# A nanobody interface with a DUF2845 domain-containing protein

The target is a DUF2845 domain-containing protein from Betaproteobacteria.

Target sequence: MLKKYAAAVIMTAICSLSNAQAAPNQAPVKGGLCYGTPQALNCEHLGKVTVKEIYEKGWRVVAYVKEGPNTVTVVIEEQR

Starting nanobody, numbered sequentially along the chain: DVQLVESGGGLVQPGGSLRLSCAYSGSSFRIYFMDWYRQAPGKERELVAGILVAGSGYADSTNYADSVKGRFTISRDSAKNTVYLQMNSLKPEDTAVYYCNAEIYRSGNSYDYWGQGTQVTVSS

Backbone model:
């Protein structure tokens, strides 16, 4: 009856290697996308923010792509 | 007002290295992007490497064109108002004029500045 929980633990252990219990008490970190200018990004989870405000709110930029003049797509991740 | 001055270009053999510098002046404003572009003869200007400035107290983010990843490194020294492009393992296809670009923000507006370019030639 709890085979799906065991499968989830096994799959997590397979993906993580050596993580026997798949750290079941590990909270997921939120990620998101932002689009706009560095002065006015529309971000998942954060609303309208500057690039600096992403860091001030406890997130970080993990990647970005410049889409055009003064325009960027930013990948953000919550910091624990 | 804002001036960008590139230096460090030249002639180098394949496998060699060069370091380009882009010094900027007049910056009492916010800089958000510092980028290197290049343009080979008969080709469109392309982004080589870029910095997205995070602001005081935080590390900048960088990105690279696929063709230069692992060979080129962009960095910024804010105390010297300079951006660098360290180019290692140079190939003939890296031959181009390299341009420094900065995008600044002042009084609610963004302004785009370019240097005049520096020639990099990779040939035996």
């Amino acid at each position: 009856m709890l085979k799906k929980y065991a499968a989830a633990v096994i799959m997590t252990a397979i993906c993580s290697l050596s993580n026997a219990q798949a750290a079941p008490n590990q909270a997921p970190v939120k990620g998101g996308l932002c689009y706009g200018t560095p002065q006015a990004l529309n971000c998942e989870h954060l609303g309208k923010v500057t690039v600096k405000e992403i860091y001030e709110k406890g997130w970080r930029v993990v990647a970005y792509v410049k889409e055009g003049p003064n325009t960027v797509t930013v990948v953000i991740e919550e910091q624990r | 007002d804002v001036q960008l001055v590139e230096s460090g270009g030249g002639l180098v053999q394949p496998g060699g290295s060069l370091r380009l510098s882009c010094a900027y002046s007049g910056s009492s404003f916010r800089i958000y992007f510092m980028d290197w572009y290049r343009q080979a003869p008969g080709k469109e200007r392309e982004l080589v490497a870029g910095i997205l400035v995070a602001g005081s107290g935080y590390a900048d983010s960088t990105n690279y064109a696929d063709s230069v990843k692992g060979r080129f490194t962009i960095s910024r020294d804010s105390a010297k108002n300079t951006v660098y492009l360290q180019m290692n393992s140079l190939k003939p296809e890296d031959t181009a004029v390299y341009y420094c670009n900065a995008e600044i923000y002042r009084s609610g507006n963004s302004y785009d500045y370019w240097g005049q370019g520096t020639q990099v030639t990779v040939s035996s």

All structures and binding outcomes here were predicted by computation, and none was measured in an experiment.

## CDR1, CDR2 and the target's strands

Design 1 applied Y32N+D35Y to the starting nanobody, the initial template. Tyr32 had rested against target Pro38 and Gln39, and Asp35 had formed a salt bridge with target Lys66. The result was a far poorer predicted binder, with no reliable pose. Tyrosine cannot replace that charge pairing, and asparagine offers little surface to a proline ring, so either mutation could have been responsible.

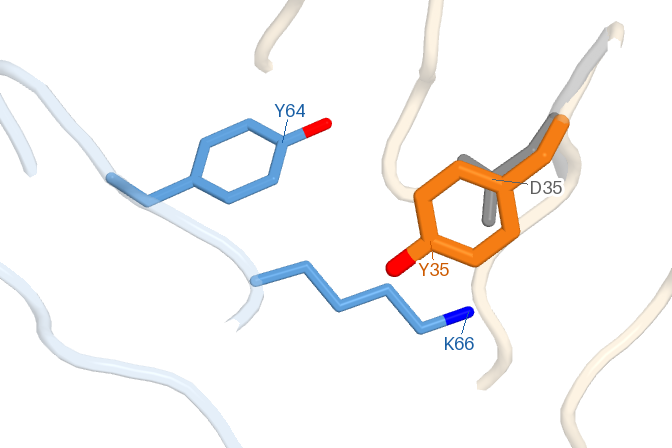
D35Y laid onto the template's pose near target Tyr64 and Lys66, with the old side chain gray, the new one orange and target residues blue. In every panel, a dashed line is a polar contact in that particular model; the description keeps to bonds found in a majority of the models.

Design 2 carried G50D+S110G. The backbone of Gly50 had hydrogen-bonded to target Tyr64, and Ser110 to target Asn70. This was a much poorer predicted binder that could not be placed with confidence. Glycine lets a backbone approach closely, and aspartate may have obstructed that approach, although the serine hydroxyl was lost too.

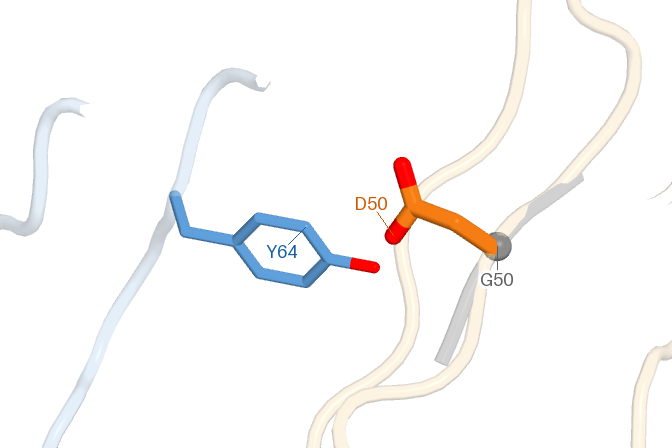
G50D beside target Tyr64, overlaid on the template's pose.

In design 3, A54L+E103A changed an alanine lying against Tyr55 of the target's helix and a glutamate that touched target Asn70 and hydrogen-bonded to its backbone. A far poorer predicted binder emerged, its position uncertain. Leucine may have crowded the helix, while alanine probably fell short of Asn70.

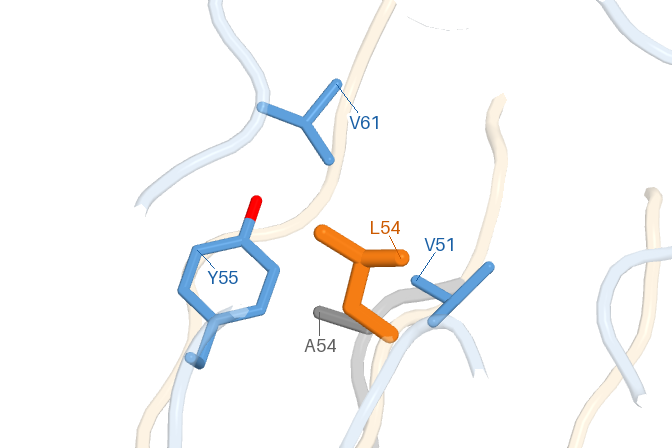
A54L superimposed on the template's pose, with target Val51, Tyr55 and Val61.

Design 4, F33M+G50D, revisited the glycine bonded to target Tyr64 and replaced a ring that contacted target Pro38, Lys66 and Val72. It too was a much poorer predicted binder without a dependable pose. Its sharing G50D with design 2 cast suspicion on the aspartate and left methionine's effect unknown.

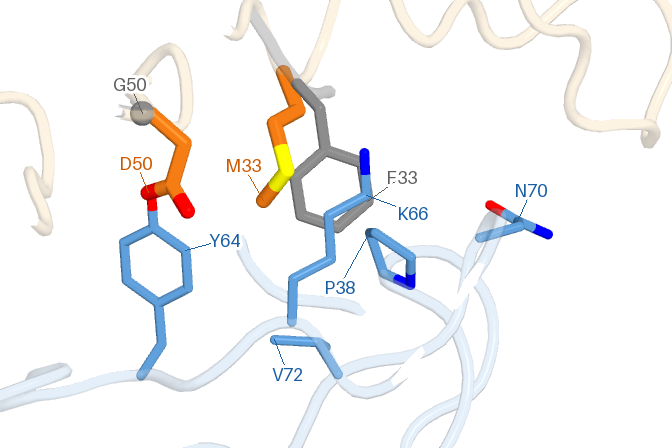
F33M+G50D laid onto the template's pose among target Pro38, Tyr64, Lys66, Asn70 and Val72.

## The rim of the interface and the target's helix

Design 5 introduced S56T+Y105E. Ser56 had only grazed target Lys52, while Tyr105 had leaned on target Gln39. The pair gave a better predicted binder, which became the template. Thr56 remained marginal, and Glu105 kept the contact with Gln39. An aromatic ring was evidently dispensable beside this polar residue, but the contacts did not explain the gain.

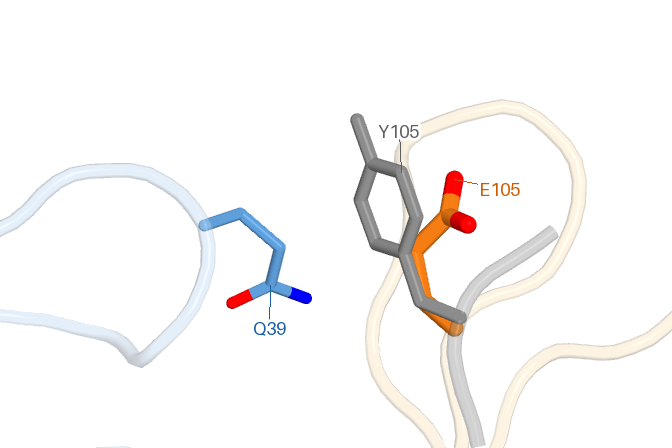
Y105E next to target Gln39.

Design 6 combined D35S+Y58F. Asp35 had paired with target Lys66, and Tyr58 had lain across Lys52, Tyr55 and Glu56 of the target's helix. This proved a far poorer predicted binder, and no convincing complex was obtained. Phenylalanine preserved the ring, making the lost charge the likelier cause, though the tyrosine hydroxyl may also have mattered.

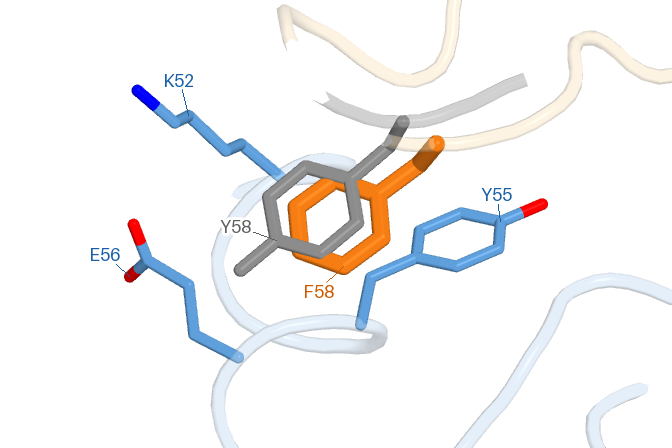
Y58F against target Lys52, Tyr55 and Glu56.

For design 7, the mutations were F33Y+S110T. In the current template, Phe33 touched target Pro38, Tyr64, Lys66 and Val72, and Ser110 hydrogen-bonded to target Gln39 and Asn70. Adding just a hydroxyl and a methyl group produced a much poorer predicted binder with an unresolved pose. The enclosed site at binder position 33 may have had no room for a polar extension.

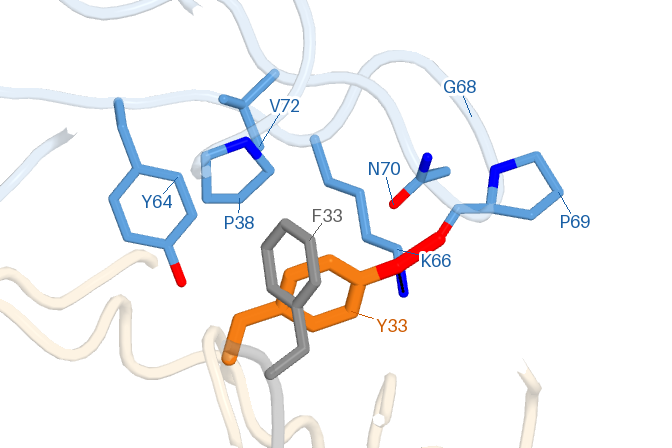
F33Y surrounded by target Pro38, Tyr64, Lys66, Asn70 and Val72.

Design 8, G50L+A54Y, enlarged the glycine bonded to target Tyr64 and the alanine against target Tyr55. It was a far poorer predicted binder, lacking a trustworthy pose. As in designs 2 to 4, added bulk plausibly kept CDR2 from lying close to the target.

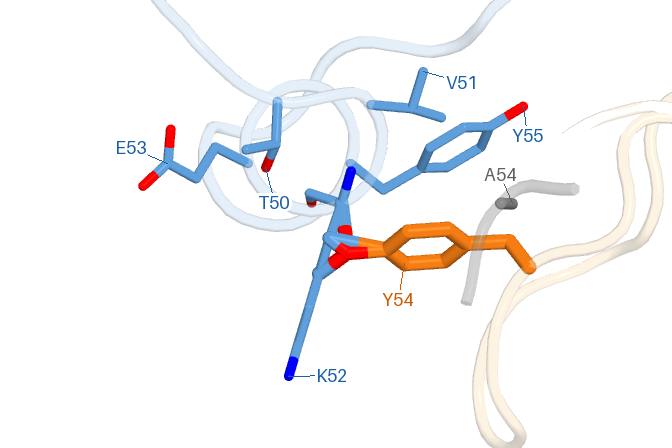
A54Y near target Val51, Lys52 and Tyr55.

## Around target Pro38, Tyr64 and Lys66

Design 9 made the mutations F33L+S110D, again replacing the ring among target Pro38, Tyr64, Lys66 and Val72 and the serine bonded to target Gln39 and Asn70. This was a better predicted binder and took over as the template. Leu33 contacted target Pro38, Asn70 and Val72, and Asp110 kept the hydrogen bond to Gln39. Binder Tyr37 gained a hydrogen bond to target Lys66, while binder Ser61 and Asn63 lost theirs to target Tyr55 and Tyr64, respectively. The smaller leucine may have let the surfaces settle differently, but its contribution could not be separated from the aspartate's.

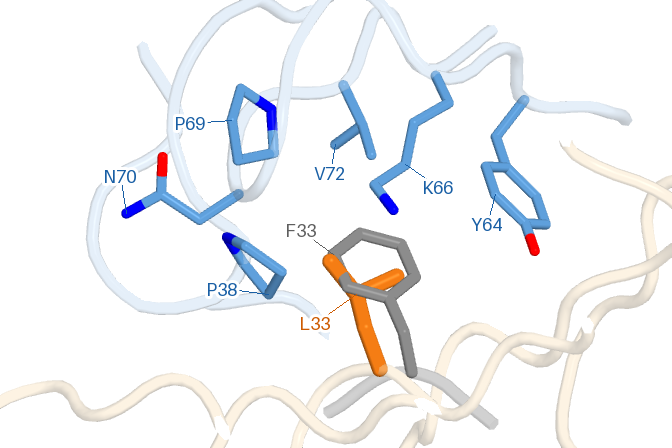
F33L with target Pro38, Tyr64, Lys66, Asn70 and Val72.

In design 10, D35E+I51W lengthened the acid paired with target Lys66 and enlarged Ile51, whose backbone had hydrogen-bonded to target Tyr64. The outcome was a much poorer predicted binder with no credible placement. Glutamate retained the charge but may have mispositioned it, or tryptophan may have distorted CDR2.

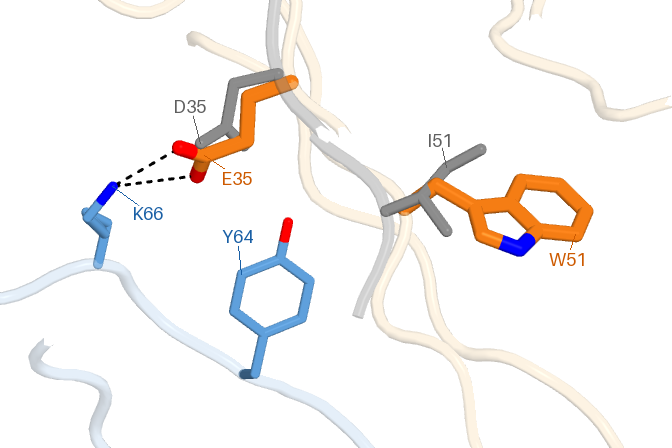
D35E+I51W near target Tyr64 and Lys66.

Design 11 tested L52F+Y58D. Leu52 had nestled against target Pro38, Val51 and Tyr64, with a backbone hydrogen bond to Tyr64, and Tyr58 had covered target Lys52, Tyr55 and Glu56. It came out a far poorer predicted binder whose pose was uncertain. Phenylalanine may have overfilled the leucine's site, while aspartate removed a broad ring and could have repelled target Glu56.

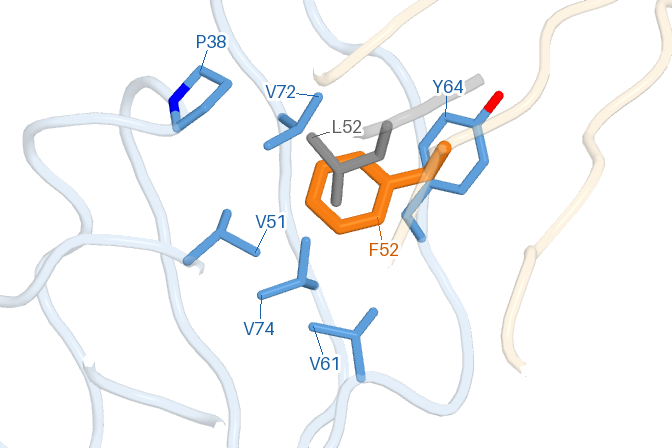
L52F among target Pro38, Val51, Val61, Tyr64, Val72 and Val74.

Design 12 carried Y32K+V53F. Tyr32 had contacted target Pro38 and Gln39, now also hydrogen-bonding to the latter, whereas Val53 had merely brushed target Val51. This was a much poorer predicted binder, without a reliable pose. A charged lysine may have suited the proline surface badly, and the added ring could also have interfered.

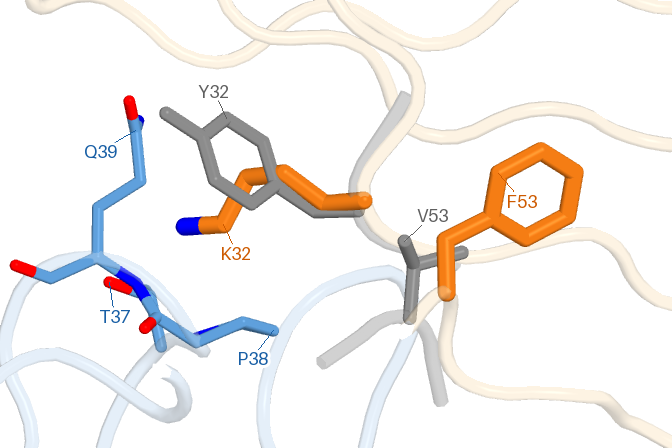
Y32K+V53F overlaid on the template's pose, with target Thr37, Pro38 and Gln39.

Design 13, D35E+G50Q, altered both the salt bridge to target Lys66 and the glycine bonded to target Tyr64. A far poorer predicted binder resulted, and it could not be positioned confidently. Both side chains grew, consistent with limited space against this target strand.

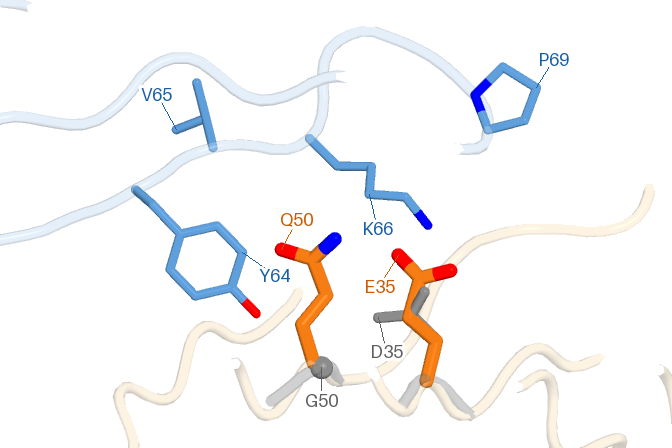
D35E+G50Q laid onto the template's pose beside target Tyr64, Val65 and Lys66.

With L33Y+L52Y, design 14 replaced the leucine touching target Pro38, Asn70 and Val72 and the one touching target Pro38, Val51 and Tyr64. It was a much poorer predicted binder with no well-defined complex. Echoing designs 7 and 11, this suggested that bulky, hydroxyl-bearing rings fitted these largely nonpolar sites badly.

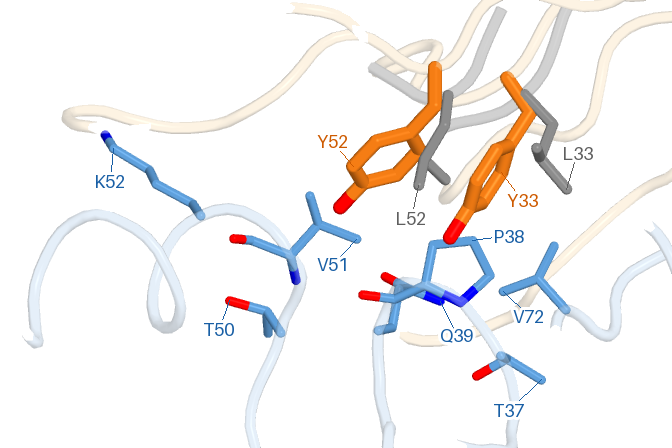
L33Y+L52Y superimposed on the template's pose, with target Pro38, Gln39, Val51 and Val72.

## The target's loops and the CDR2 contact surface

Design 15 used Y32N+Y58M, removing the rings that lay on target Pro38 and Gln39 and on the target's helix. This gave a far poorer predicted binder and no dependable pose. Asparagine probably covered the proline inadequately, and flexible methionine may have been a weak substitute for a flat ring.

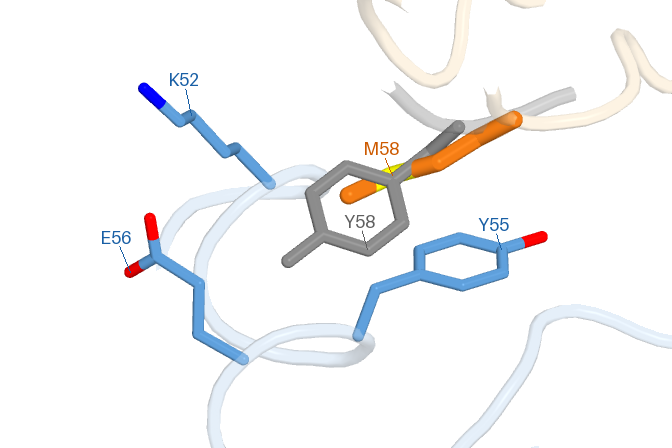
Y58M beside target Lys52, Tyr55 and Glu56.

Design 16 introduced Y32L+E103Y. Tyr32 had touched target Pro38 and hydrogen-bonded to target Gln39, while Glu103 by now only rested against target Asn70. The design was a better predicted binder and was adopted as the template. Leu32 still contacted Pro38 and Gln39, and Tyr103 reached both Pro38 and Asn70, hydrogen-bonding to the latter. Binder Glu105 largely withdrew from Gln39, and binder Asp110 lost its hydrogen bond there. Fuller nonpolar coverage of the target's proline may have outweighed these losses, though neither mutation was tested alone.

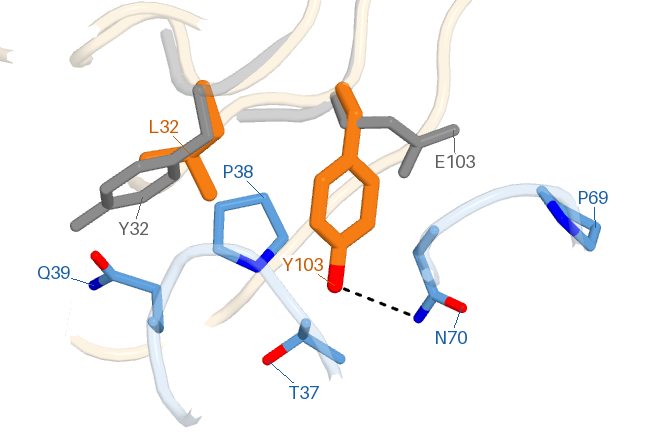
Y32L+E103Y around target Pro38, Gln39 and Asn70.

In design 17, L32M+A54P changed the leucine on target Pro38 and Gln39 and the alanine on target Tyr55. It was a poorer predicted binder. Met32 kept the same partners, and Pro54 added target Val51, while binder Leu52 exchanged target Pro38 for Val61. Proline's constrained backbone may have shifted CDR2, showing how new contacts can accompany a worse fit.

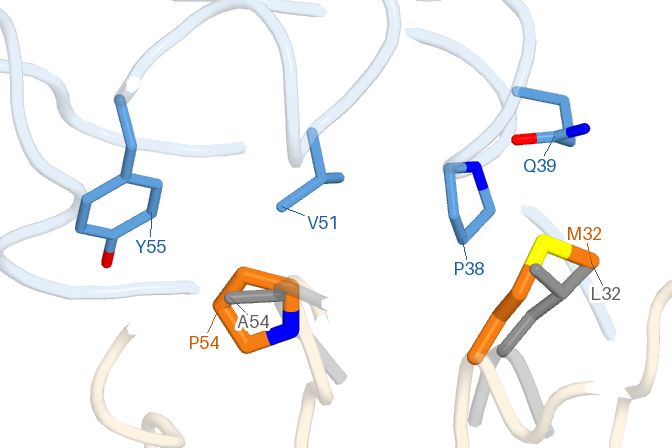
L32M+A54P with target Pro38, Gln39, Val51 and Tyr55.

Design 18 paired I51F+E105T. Ile51 had bonded to target Tyr64 through its backbone, and Glu105 had scarcely reached target Gln39. The pair made a much poorer predicted binder. Both interactions persisted, and binder Asp35 gained packing against target Lys66, so the contacts did not account for the decline.

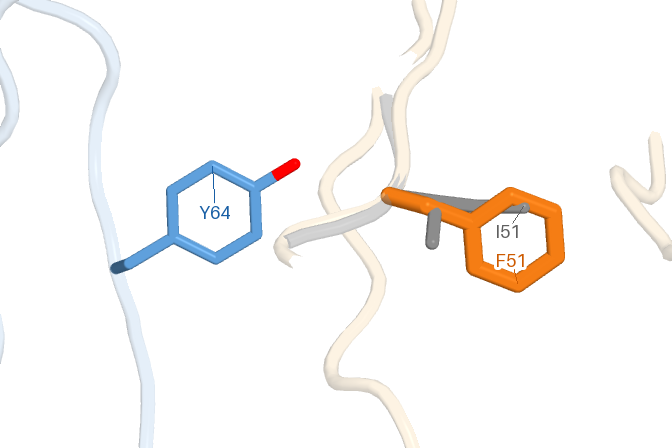
I51F near target Tyr64.

Design 19 carried I51V+L52I. Both original residues had made backbone hydrogen bonds to target Tyr64, and Leu52 had also touched its neighbors in the site, target Pro38 and Val51. Conservative as the mutations were, this was a far poorer predicted binder. Val51 of the binder kept its bond. Ile52 still lay against target Val51 and Tyr64 but lost both its backbone bond and the Pro38 contact. Branching nearer the backbone may have spoiled the fit, although I51V could have contributed.

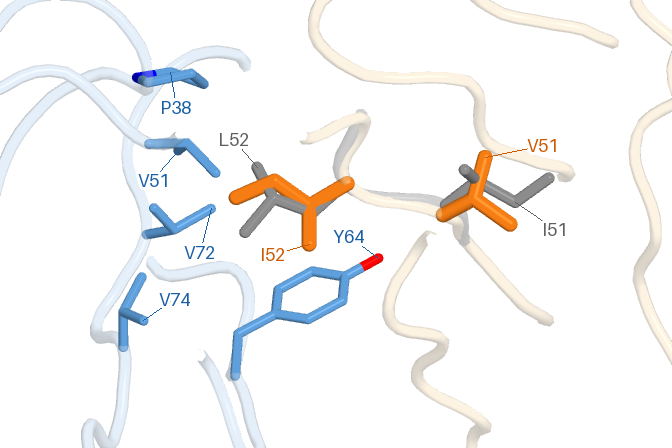
I51V+L52I with target Pro38, Val51, Tyr64, Val72 and Val74.

## The whole interface

The best design was design 16, which differed from the start by Y32L+F33L+S56T+E103Y+Y105E+S110D. It was a far better predicted binder than the starting nanobody, with a confidently modelled interface.

Final sequence: DVQLVESGGGLVQPGGSLRLSCAYSGSSFRILLMDWYRQAPGKERELVAGILVAGTGYADSTNYADSVKGRFTISRDSAKNTVYLQMNSLKPEDTAVYYCNAYIERSGNDYDYWGQGTQVTVSS

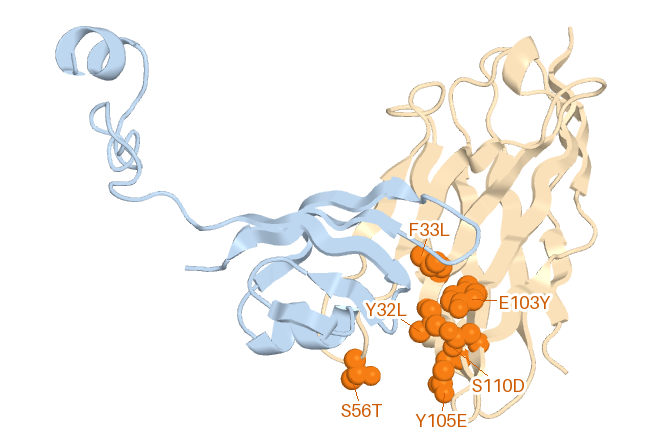
The whole final complex, with the target pale blue, the binder pale orange and side chains that differ from the start as orange spheres.

Because mutations always came in pairs, the preferences at individual positions remained inferences. Along the target's strands, the predictions favored an unchanged core. Binder Gly50, Ile51 and Leu52 made backbone hydrogen bonds to target Tyr64, supported by binder Ser61 and by Asn63, whose hydrogen bond was present again in the final design. Target Lys66 was held by the short acid of binder Asp35, a hydrogen bond from binder Tyr37 and packing from binder Leu47.

Against the target's helix, the predictions favored a small alanine at binder position 54 and a broad tyrosine at 58. Around target Pro38, they favored leucines at binder positions 32, 33 and 52, plus a tyrosine at 103 that could also hydrogen-bond to target Asn70. Peripheral binder positions 105 and 110 accepted acids.

The predictions argued against adding a side chain at binder position 50, enlarging 54, or replacing Asp35, Ile51, Leu52 or Tyr58, even with close relatives. Asparagine or lysine at 32 and tyrosine at 33 likewise appeared only in much poorer predicted binders.